# Reshaping a minibinder against FliS

The target is the flagellar protein FliS from Dongia, or possibly one domain of it: MKHNSGAASRAYRSAHAGSNILDVVISIYEAVIVDLLKARDARSAGCLDQELVCLQRASQRLLGLRGALDSRIEAPLIGSLARFYLTASFQILAIARRKEPLKAAERLIGQMRSMRDAWRDVAGRISAQMQGSTFDSGVVTAVPKDLNVLL

The starting design is a 75-residue minibinder: DDEESKEILKKFADALEKGDDEEAVKIVEDVDAENSWAYQIIQAVFFIYGDSSSSKNKKEKKELRKIFVNVLRSI

Predicted starting complex, target first:
Amino acid sequence: MKHNSGAASRAYRSAHAGSNILDVVISIYEAVIVDLLKARDARSAGCLDQELVCLQRASQRLLGLRGALDSRIEAPLIGSLARFYLTASFQILAIARRKEPLKAAERLIGQMRSMRDAWRDVAGRISAQMQGSTFDSGVVTAVPKDLNVLL
Amino acid sequence: DDEESKEILKKFADALEKGDDEEAVKIVEDVDAENSWAYQIIQAVFFIYGDSSSSKNKKEKKELRKIFVNVLRSI
Repeated sequence: MKHNSGAASRAYRSAHAGSNILDVVISIYEAVIVDLLKARDARSAGCLDQELVCLQRASQRLLGLRGALDSRIEAPLIGSLARFYLTASFQILAIARRKEPLKAAERLIGQMRSMRDAWRDVAGRISAQMQGSTFDSGVVTAVPKDLNVLL
Repeated sequence: DDEESKEILKKFADALEKGDDEEAVKIVEDVDAENSWAYQIIQAVFFIYGDSSSSKNKKEKKELRKIFVNVLRSI
């Protein structure tokens, strides 16, 4: 009861503030991974139209992350971080045209898992720092609406 | 690969601590984005840091910078 009441209160505040941005980004990476796995499986089964649908959806999620990044960029990091998402979205769309599409899919799945894991590590470290600080974590938990539509 | 990534993260943390945004941008621009987990960690910091970069967030930006420096150095 007591632990559940405290957890419910924290979860409510996070959800009310538009969810934790770190959790949303991690979930978007997970959705990309799922789409790539589905595309790989569709290709293995000879369902090339389903492969394309899955690849397009995965690419759209990464383009959405790029768009959200662009709307938040001030001068110091203009363009350079957005380039990764654009490049990855093109690589995903190109999977079907590679000499070995299943290998290309596996490489990109591995890359996305590495990215998701890095984000989880950073999120955990940030959370630990904020628990030991009087700093208001509202900024970290604010989620732009354009990120929520990518889930 | 990990050693190169950790060196990049150290340089990035140092630039953030000094408030040297121009150097921080240069470091990011020099990073090989393919398969580099240093780049992904920098992206995570940027998503949070960029969100705090508005003029109304100047005090929070300074506090968040300290947190990021500690996180980057702990990796």

The site on the target is mostly helical, taking in Ile21 to Tyr29, Leu69 to Tyr85 and Gln111 to Met130, along with loop residues such as Phe135. All structures and binding outcomes here come from calculation, not measurement.

Each mutant carries swaps in the binder and is compared with the incumbent, the best design so far. The first incumbent is the starting design, for which no reliable bound pose emerges.

## Helix 3 and the target's Asp121 region

The first mutant changes tryptophan 37 to tyrosine and leucine 64 to lysine. The predicted effect is positive, and it becomes the incumbent. A defined pose appears, with Tyr37 resting on target Ala118 and hydrogen bonding to target Asp121, a pairing that suits a ring tipped with a hydroxyl. Lys64 makes no lasting target contact, but the swaps arrive together, so neither can claim the gain.

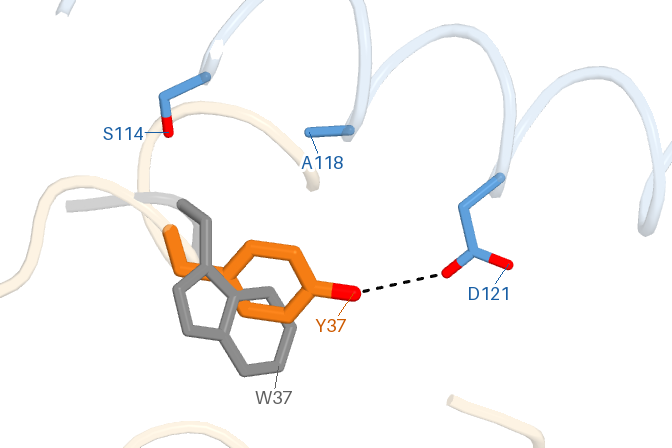
Tryptophan 37 to tyrosine beside target Ser114, Ala118 and Asp121, with the old side chain gray, the new one orange and target residues blue. The close-ups each come from a single predicted structure, whose polar contacts are dashed; the text goes by what most predictions agree on, which may be fewer bonds.

Changing tyrosine 37 to proline and isoleucine 48 to threonine is strongly disfavored by the calculation. The pose becomes uncertain. Proline cannot offer the hydrogen bond to target Asp121 and may distort helix 3, while threonine puts a polar group where Ile48 lies against target Leu22 and Ile126.

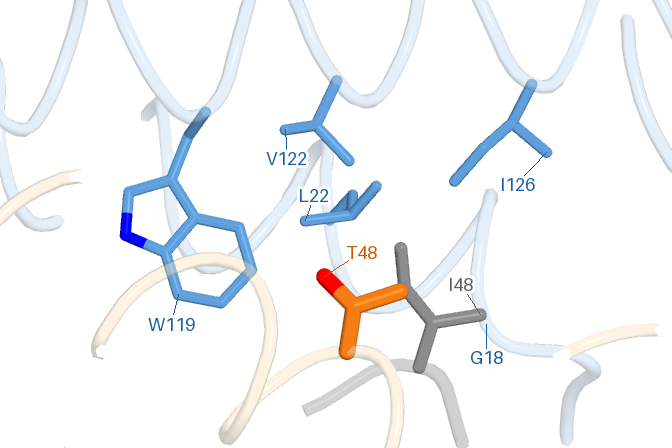
Isoleucine 48 to threonine, with target Gly18, Leu22, Trp119, Val122 and Ile126.

With tyrosine 37 to lysine and isoleucine 75 to glutamate, the predicted effect is about neutral, and the incumbent stays. Lys37 only grazes target Asp121. Glu75 replaces packing against target Arg125 with a salt bridge, and the backbone of binder Phe47 gains a hydrogen bond to target Arg72. Gains and losses may cancel.

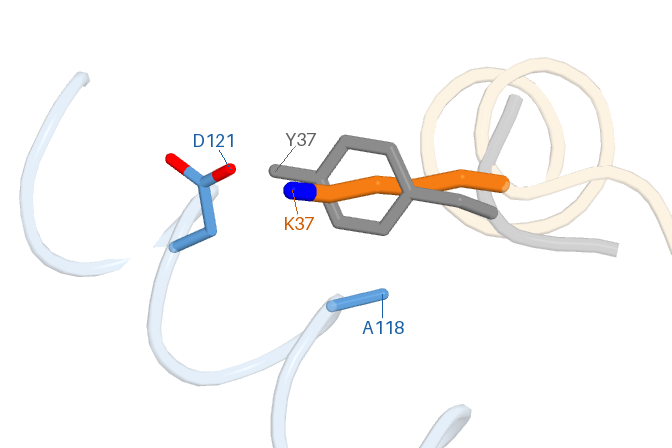
Tyrosine 37 to lysine, with target Ala118 and Asp121.

## Helices 2 and 3 along the target's Leu69 to Phe84

A mutant combining valine 25 to glutamate, phenylalanine 47 to threonine and lysine 61 to methionine is predicted to weaken binding greatly. No dependable pose remains. In the incumbent, Phe47 fills a largely hydrophobic pocket that includes target Ile21, Leu69 and Trp119, and threonine is probably too small for it. Glu25 brings charge to a spot that touches target Pro76 and Leu77, whereas Lys61 only brushes target Glu74 to begin with.

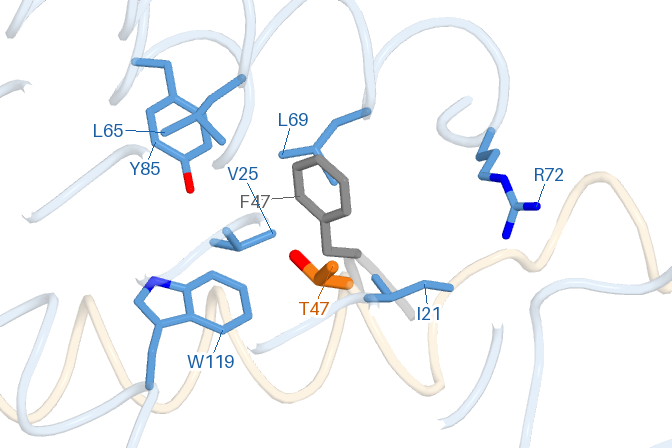
Phenylalanine 47 to threonine, with target Ile21, Leu69, Trp119 and their neighbors.

Swapping valine 28 to proline and valine 71 to alanine is expected to hurt badly. The binder no longer docks convincingly. Val28 sits against target Ser80 and Leu81, and Val71 against target Ile126. Proline may disrupt helix 2, and alanine shortens helix 4's hydrophobic reach.

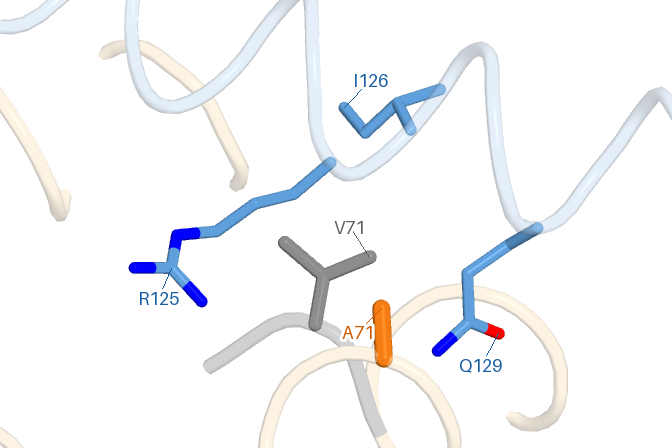
Valine 71 to alanine, laid onto the incumbent's pose near target Arg125, Ile126 and Gln129.

Glutamate 29 to isoleucine, paired with phenylalanine 47 to tyrosine, is expected to reduce affinity sharply. The placement is again unreliable. Isoleucine cannot keep Glu29's hydrogen bond to target Ser80. Tyrosine keeps the ring at 47, but its hydroxyl may be hard to accommodate in a nonpolar pocket.

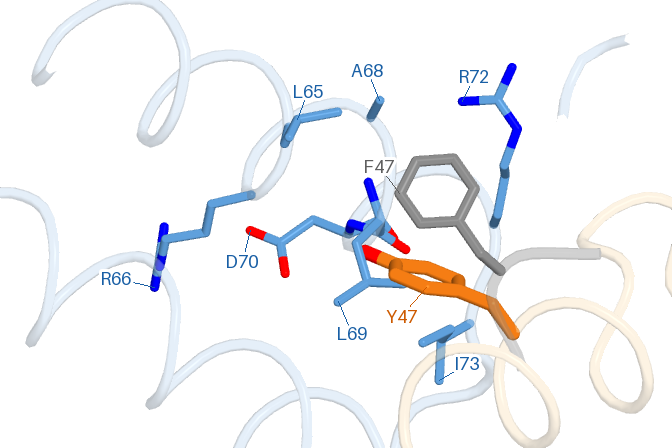
Phenylalanine 47 to tyrosine, laid onto the incumbent's pose near target Leu65, Leu69, Arg72 and Ile73.

For tyrosine 39 to isoleucine with isoleucine 75 to alanine, the predicted effect is negative. This mutant also lacks a settled pose. Tyr39 hydrogen bonds to the backbone of target Ser80 and Leu81 while leaning on Leu81 and Phe84, a double role that isoleucine cannot fill. Ala75 offers less surface to target Arg125.

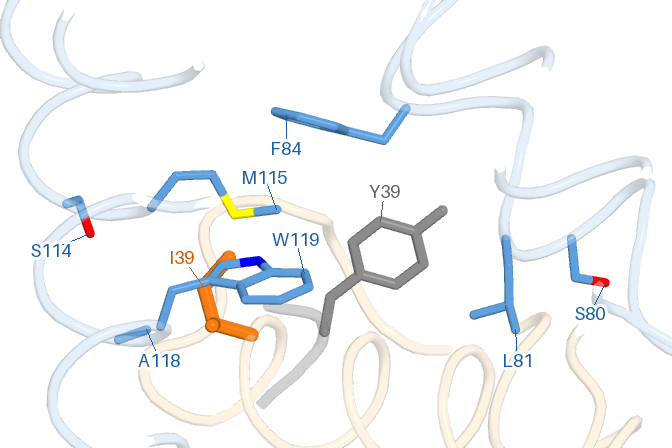
Tyrosine 39 to isoleucine, laid onto the incumbent's pose near target Ser80, Leu81 and Phe84.

The calculation strongly disfavors tyrosine 39 to phenylalanine, phenylalanine 46 to leucine and phenylalanine 47 to lysine together. It finds no trustworthy pose. Phe39 lacks the hydrogen-bonding hydroxyl, Leu46 replaces a ring lying on target Ile73, Leu77 and Leu81, and Lys47 would carry charge into the pocket. Their separate costs are unknown.

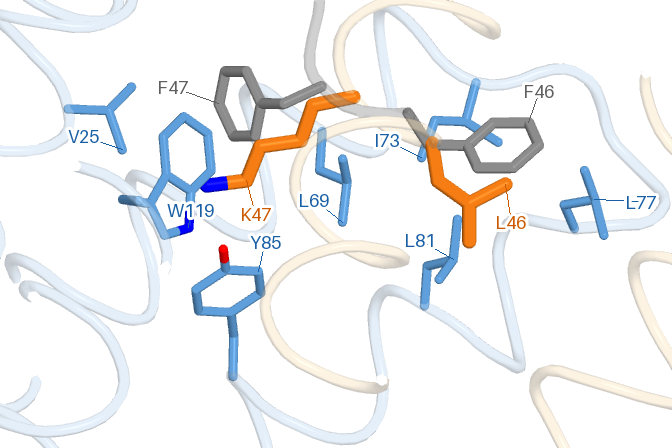
Phenylalanine 47 to lysine and phenylalanine 46 to leucine, laid onto the incumbent's pose near target Leu69, Ile73, Leu77 and Trp119.

## Outlying positions and the Trp119 pocket

Changing aspartate 32 to asparagine and isoleucine 67 to threonine is predicted to weaken binding substantially. The pose is lost, although Asp32, in a loop, has no consistent target contact and Ile67, in helix 4, scarcely reaches target Gln129. The contacts do not explain this result.

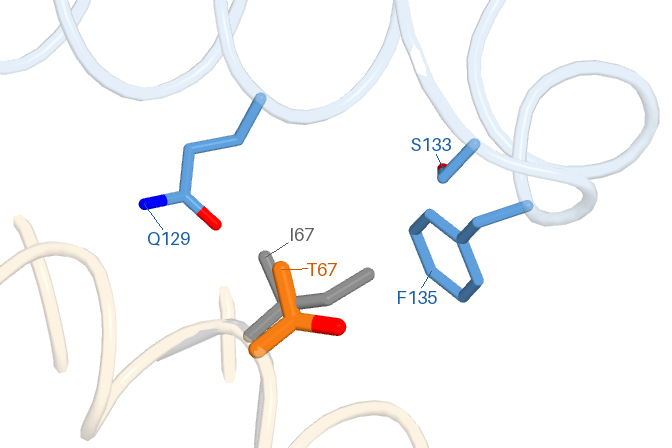
Isoleucine 67 to threonine, laid onto the incumbent's pose near target Gln129, Ser133 and Phe135.

When aspartate 32 to asparagine accompanies phenylalanine 47 to serine, the predicted effect is strongly negative. No clear docking emerges. Serine would leave most of the pocket empty, but Asn32 also appears in the previous mutant, so position 47 cannot take all the blame.

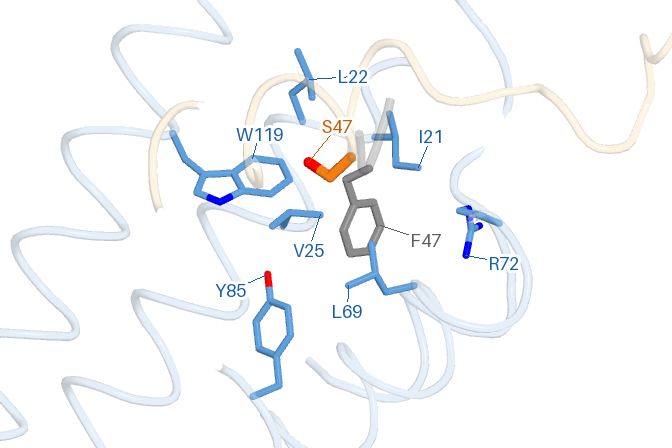
Phenylalanine 47 to serine, laid onto the incumbent's pose near target Ile21, Leu69 and Trp119.

Glutamine 40 to phenylalanine, phenylalanine 47 to aspartate and asparagine 70 to histidine are together expected to hurt severely. The complex is poorly defined. Burying an aspartate is probably costly, and a rigid ring may not fit where Gln40 meets target Ser114 and Met115. Asn70 has only a glancing contact with target Gln129 to lose.

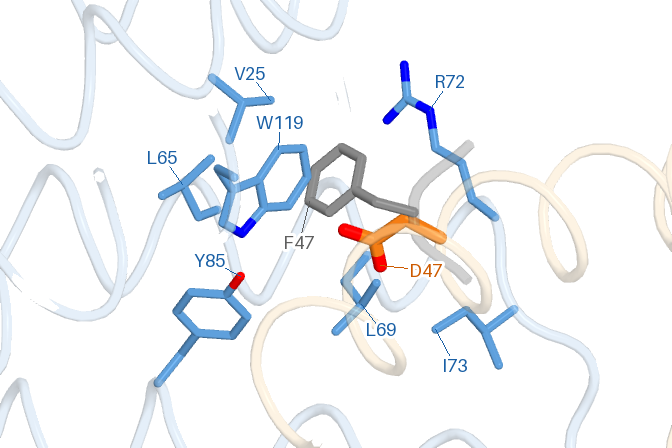
Phenylalanine 47 to aspartate, laid onto the incumbent's pose near target Leu69, Arg72 and Trp119.

## Helix 3 between the target's Leu81 and Met115

Swapping glutamine 43 to alanine and phenylalanine 68 to leucine is expected to enhance affinity greatly, and this mutant becomes the incumbent. Gln43 packs against target Leu81 and Tyr85, hydrogen bonding to the former's backbone and to the latter. Ala43 merely skims target Leu81 and Trp119. Leu68 lightly touches target Ile126, where Phe68 has no regular contact.

The pose shifts. Binder Tyr37 gains packing on target Asp117, and Tyr39 a hydrogen bond to target Ser80. Binder Phe47 trades target Val25 and Ala68 for Ile73, and Phe46 leaves target Leu81. Smaller side chains may let the binder seat better, which would be worth more than the lost hydrogen bonds, though neither swap is tested alone.

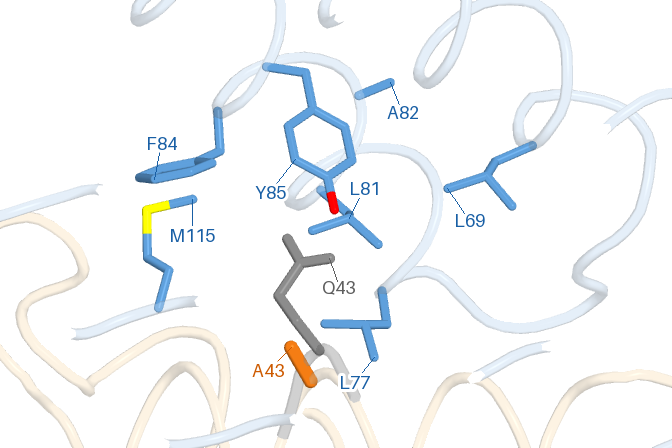
Glutamine 43 to alanine, with target Leu81, Tyr85, Met115 and their neighbors.

Alanine 33 to proline, serine 36 to valine and phenylalanine 46 to alanine are jointly favored by the calculation, and all three carry forward into a new incumbent. Val36 packs against target Gln111 and Met115, where serine makes no stable contact, so added nonpolar surface plausibly contributes. Pro33, in a loop, grazes target Phe84 just as alanine does. Ala46 gives up firm packing on target Leu77 for light touches there and on Ile73 and Leu81, suggesting that this ring is dispensable.

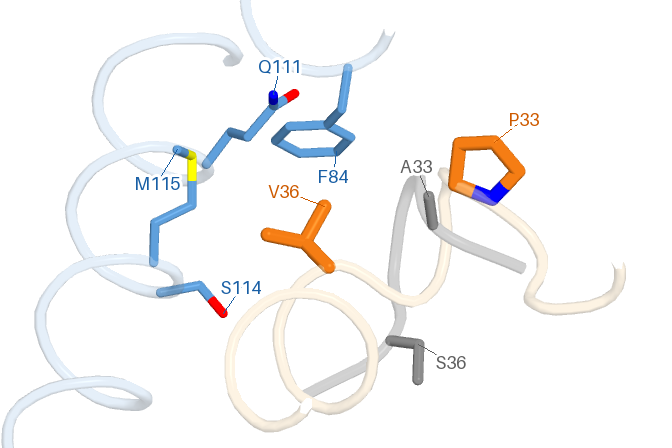
Serine 36 to valine and alanine 33 to proline, with target Phe84, Gln111, Ser114 and Met115.

## Helices 3 and 4 around the target's Trp119 to Phe135

The mutant with glutamate 63 to serine and asparagine 70 to isoleucine is expected to reduce affinity markedly. Its pose cannot be pinned down. In the incumbent, Glu63 lies against target Phe135 and Asn70 against target Gln129. Serine may be too short for the first contact, and branched, nonpolar isoleucine ill suited to the second.

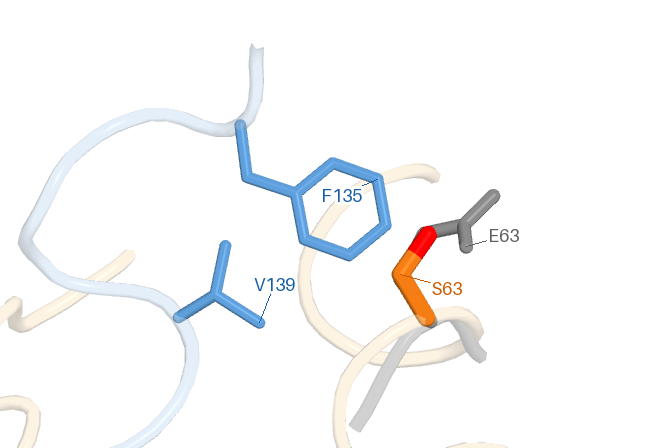
Glutamate 63 to serine, laid onto the incumbent's pose near target Phe135 and Val139.

Alanine 43 to valine with valine 45 to methionine has a strongly negative predicted effect. The binder shifts. Val43 only brushes target Met115 and Trp119, and Met45 loses Val45's contact with target Val122. Binder Gln40 also stops packing on target Trp119, and Val71 on target Val122. The extra bulk may hold helix 3 out of its seat.

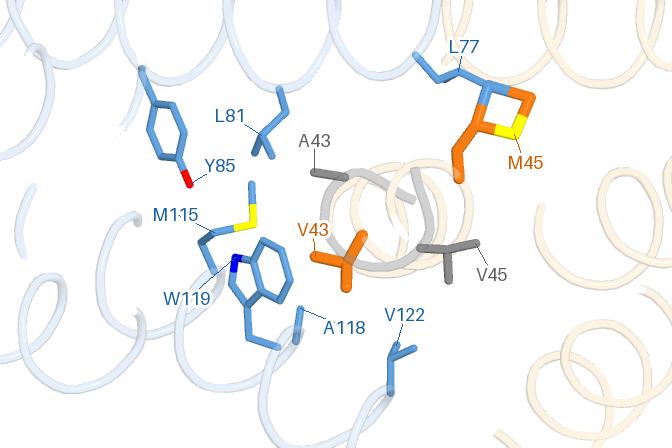
Alanine 43 to valine and valine 45 to methionine, with target Leu81, Met115, Trp119 and Val122.

Changing phenylalanine 47 to leucine and isoleucine 75 to alanine is predicted to weaken binding considerably. Leu47 still meets target Ile21, Leu69 and Trp119 but loses Arg72, and Ala75 hardly reaches target Arg125. Binder Tyr37 and Ile41 lose their packing on target Asp117 and Ala118, respectively. Hydrophobic character may not suffice without enough size, though Ala75 also features in an earlier disfavored mutant.

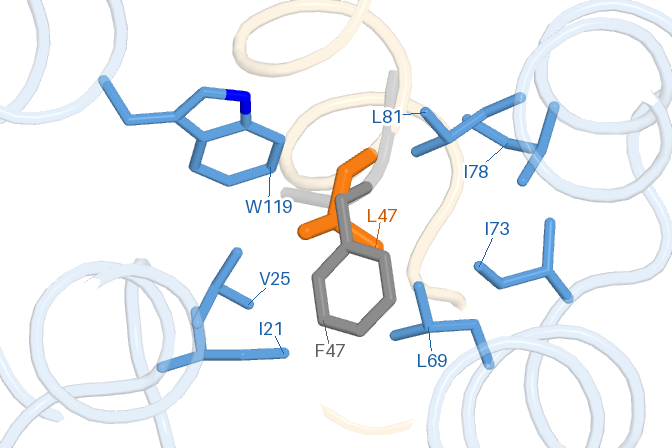
Phenylalanine 47 to leucine, with target Ile21, Leu69, Trp119 and their neighbors.

Proline 33 to leucine plus phenylalanine 47 to tyrosine is heavily disfavored by the calculation. Leu33 keeps the faint contact with target Phe84, but the pose moves and Tyr47 leaves the pocket for target Ile126. Binder Val36 loses target Gln111, Tyr37 loses target Asp117, and Tyr39 loses its bond to the backbone of target Ser80. A new salt bridge from binder Glu29 to target Arg83 apparently cannot compensate. Again, the pocket seems to resist a hydroxyl.

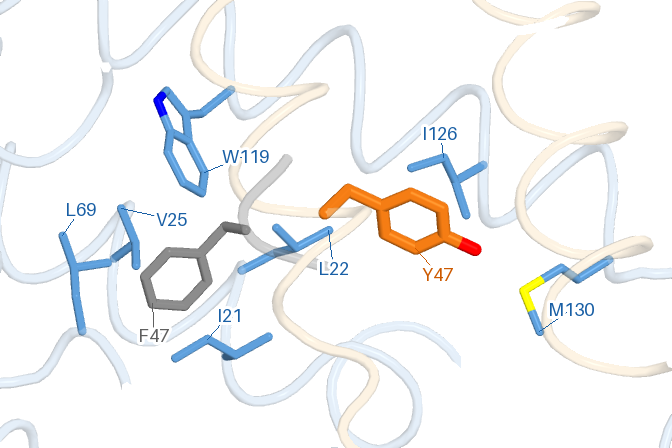
Phenylalanine 47 to tyrosine, with target Ile21, Leu69, Trp119 and Ile126.

Swapping tyrosine 37 to leucine and serine 74 to glutamate is expected to hurt a great deal. Leu37 keeps none of tyrosine's contacts with target Asp117, Ala118 and Asp121. Glu74 just skims target Arg125 and Gln129, giving up Ser74's hydrogen bonds to Arg125, so opposite charges do not guarantee a salt bridge. In the shifted pose, binder Gln40 and Tyr49 gain packing on target Ala118 and Leu77, respectively, but Val36 loses target Gln111, and Tyr39 and Gln40 lose hydrogen bonds.

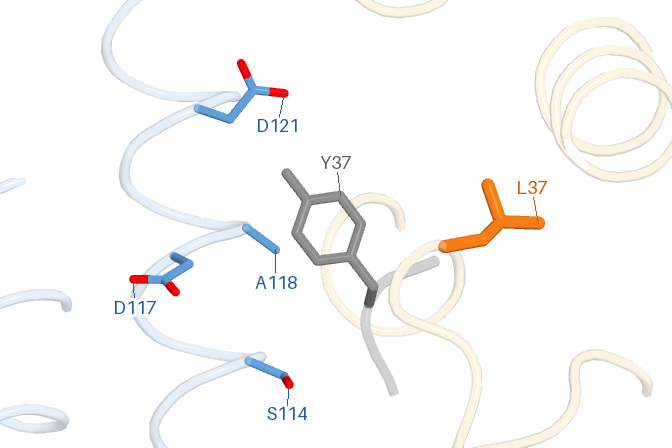
Tyrosine 37 to leucine, with target Ser114, Asp117, Ala118 and Asp121.

## What FliS asks of a binder

The best design overall carries Pro33, Val36, Tyr37, Ala43, Ala46, Lys64 and Leu68. It is strongly favored over the start by the calculation, and its modelled interface is well defined.

Its sequence is: DDEESKEILKKFADALEKGDDEEAVKIVEDVDPENVYAYQIIAAVAFIYGDSSSSKNKKEKKEKRKILVNVLRSI

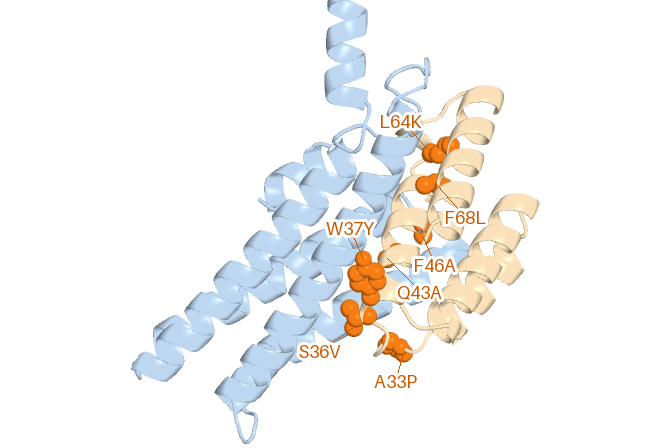
The final complex, with the target pale blue, the binder pale orange and side chains that differ from the start as orange spheres.

Because swaps always come in groups, preferences at single positions are inferences. The predictions favor an interface carried by helix 3, with phenylalanine at 47 against target Ile21, Leu69, Arg72 and Trp119. Every mutant replacing it fares much worse. Binder Ile41, Ala44, Val45 and Ile48 extend the nonpolar face across target Ala118, Trp119, Val122 and Leu22, while the best design has small residues at 43 and 46.

Nearer the start of that helix, the predictions favor valine at 36 against target Met115, and side chains that both pack and hydrogen bond. These are Tyr39 at target Ser80 to Phe84, Gln40 at target Tyr29, Tyr85 and Trp119, and Tyr37 at target Asp121, although lysine at 37 is tolerated alongside Glu75.

On the flanks, the favored design keeps Val25 against target Pro76 and Leu77, Glu63 against target Phe135 and Asn70 against target Gln129. Hydrophobic Val71, small polar Ser74 and Ile75 gather around target Arg125. The predictions argue against charge, hydroxyls or lost bulk at 47, larger side chains at 43 and 45, proline within the contacting helices, and trimming 71 or 75 to alanine.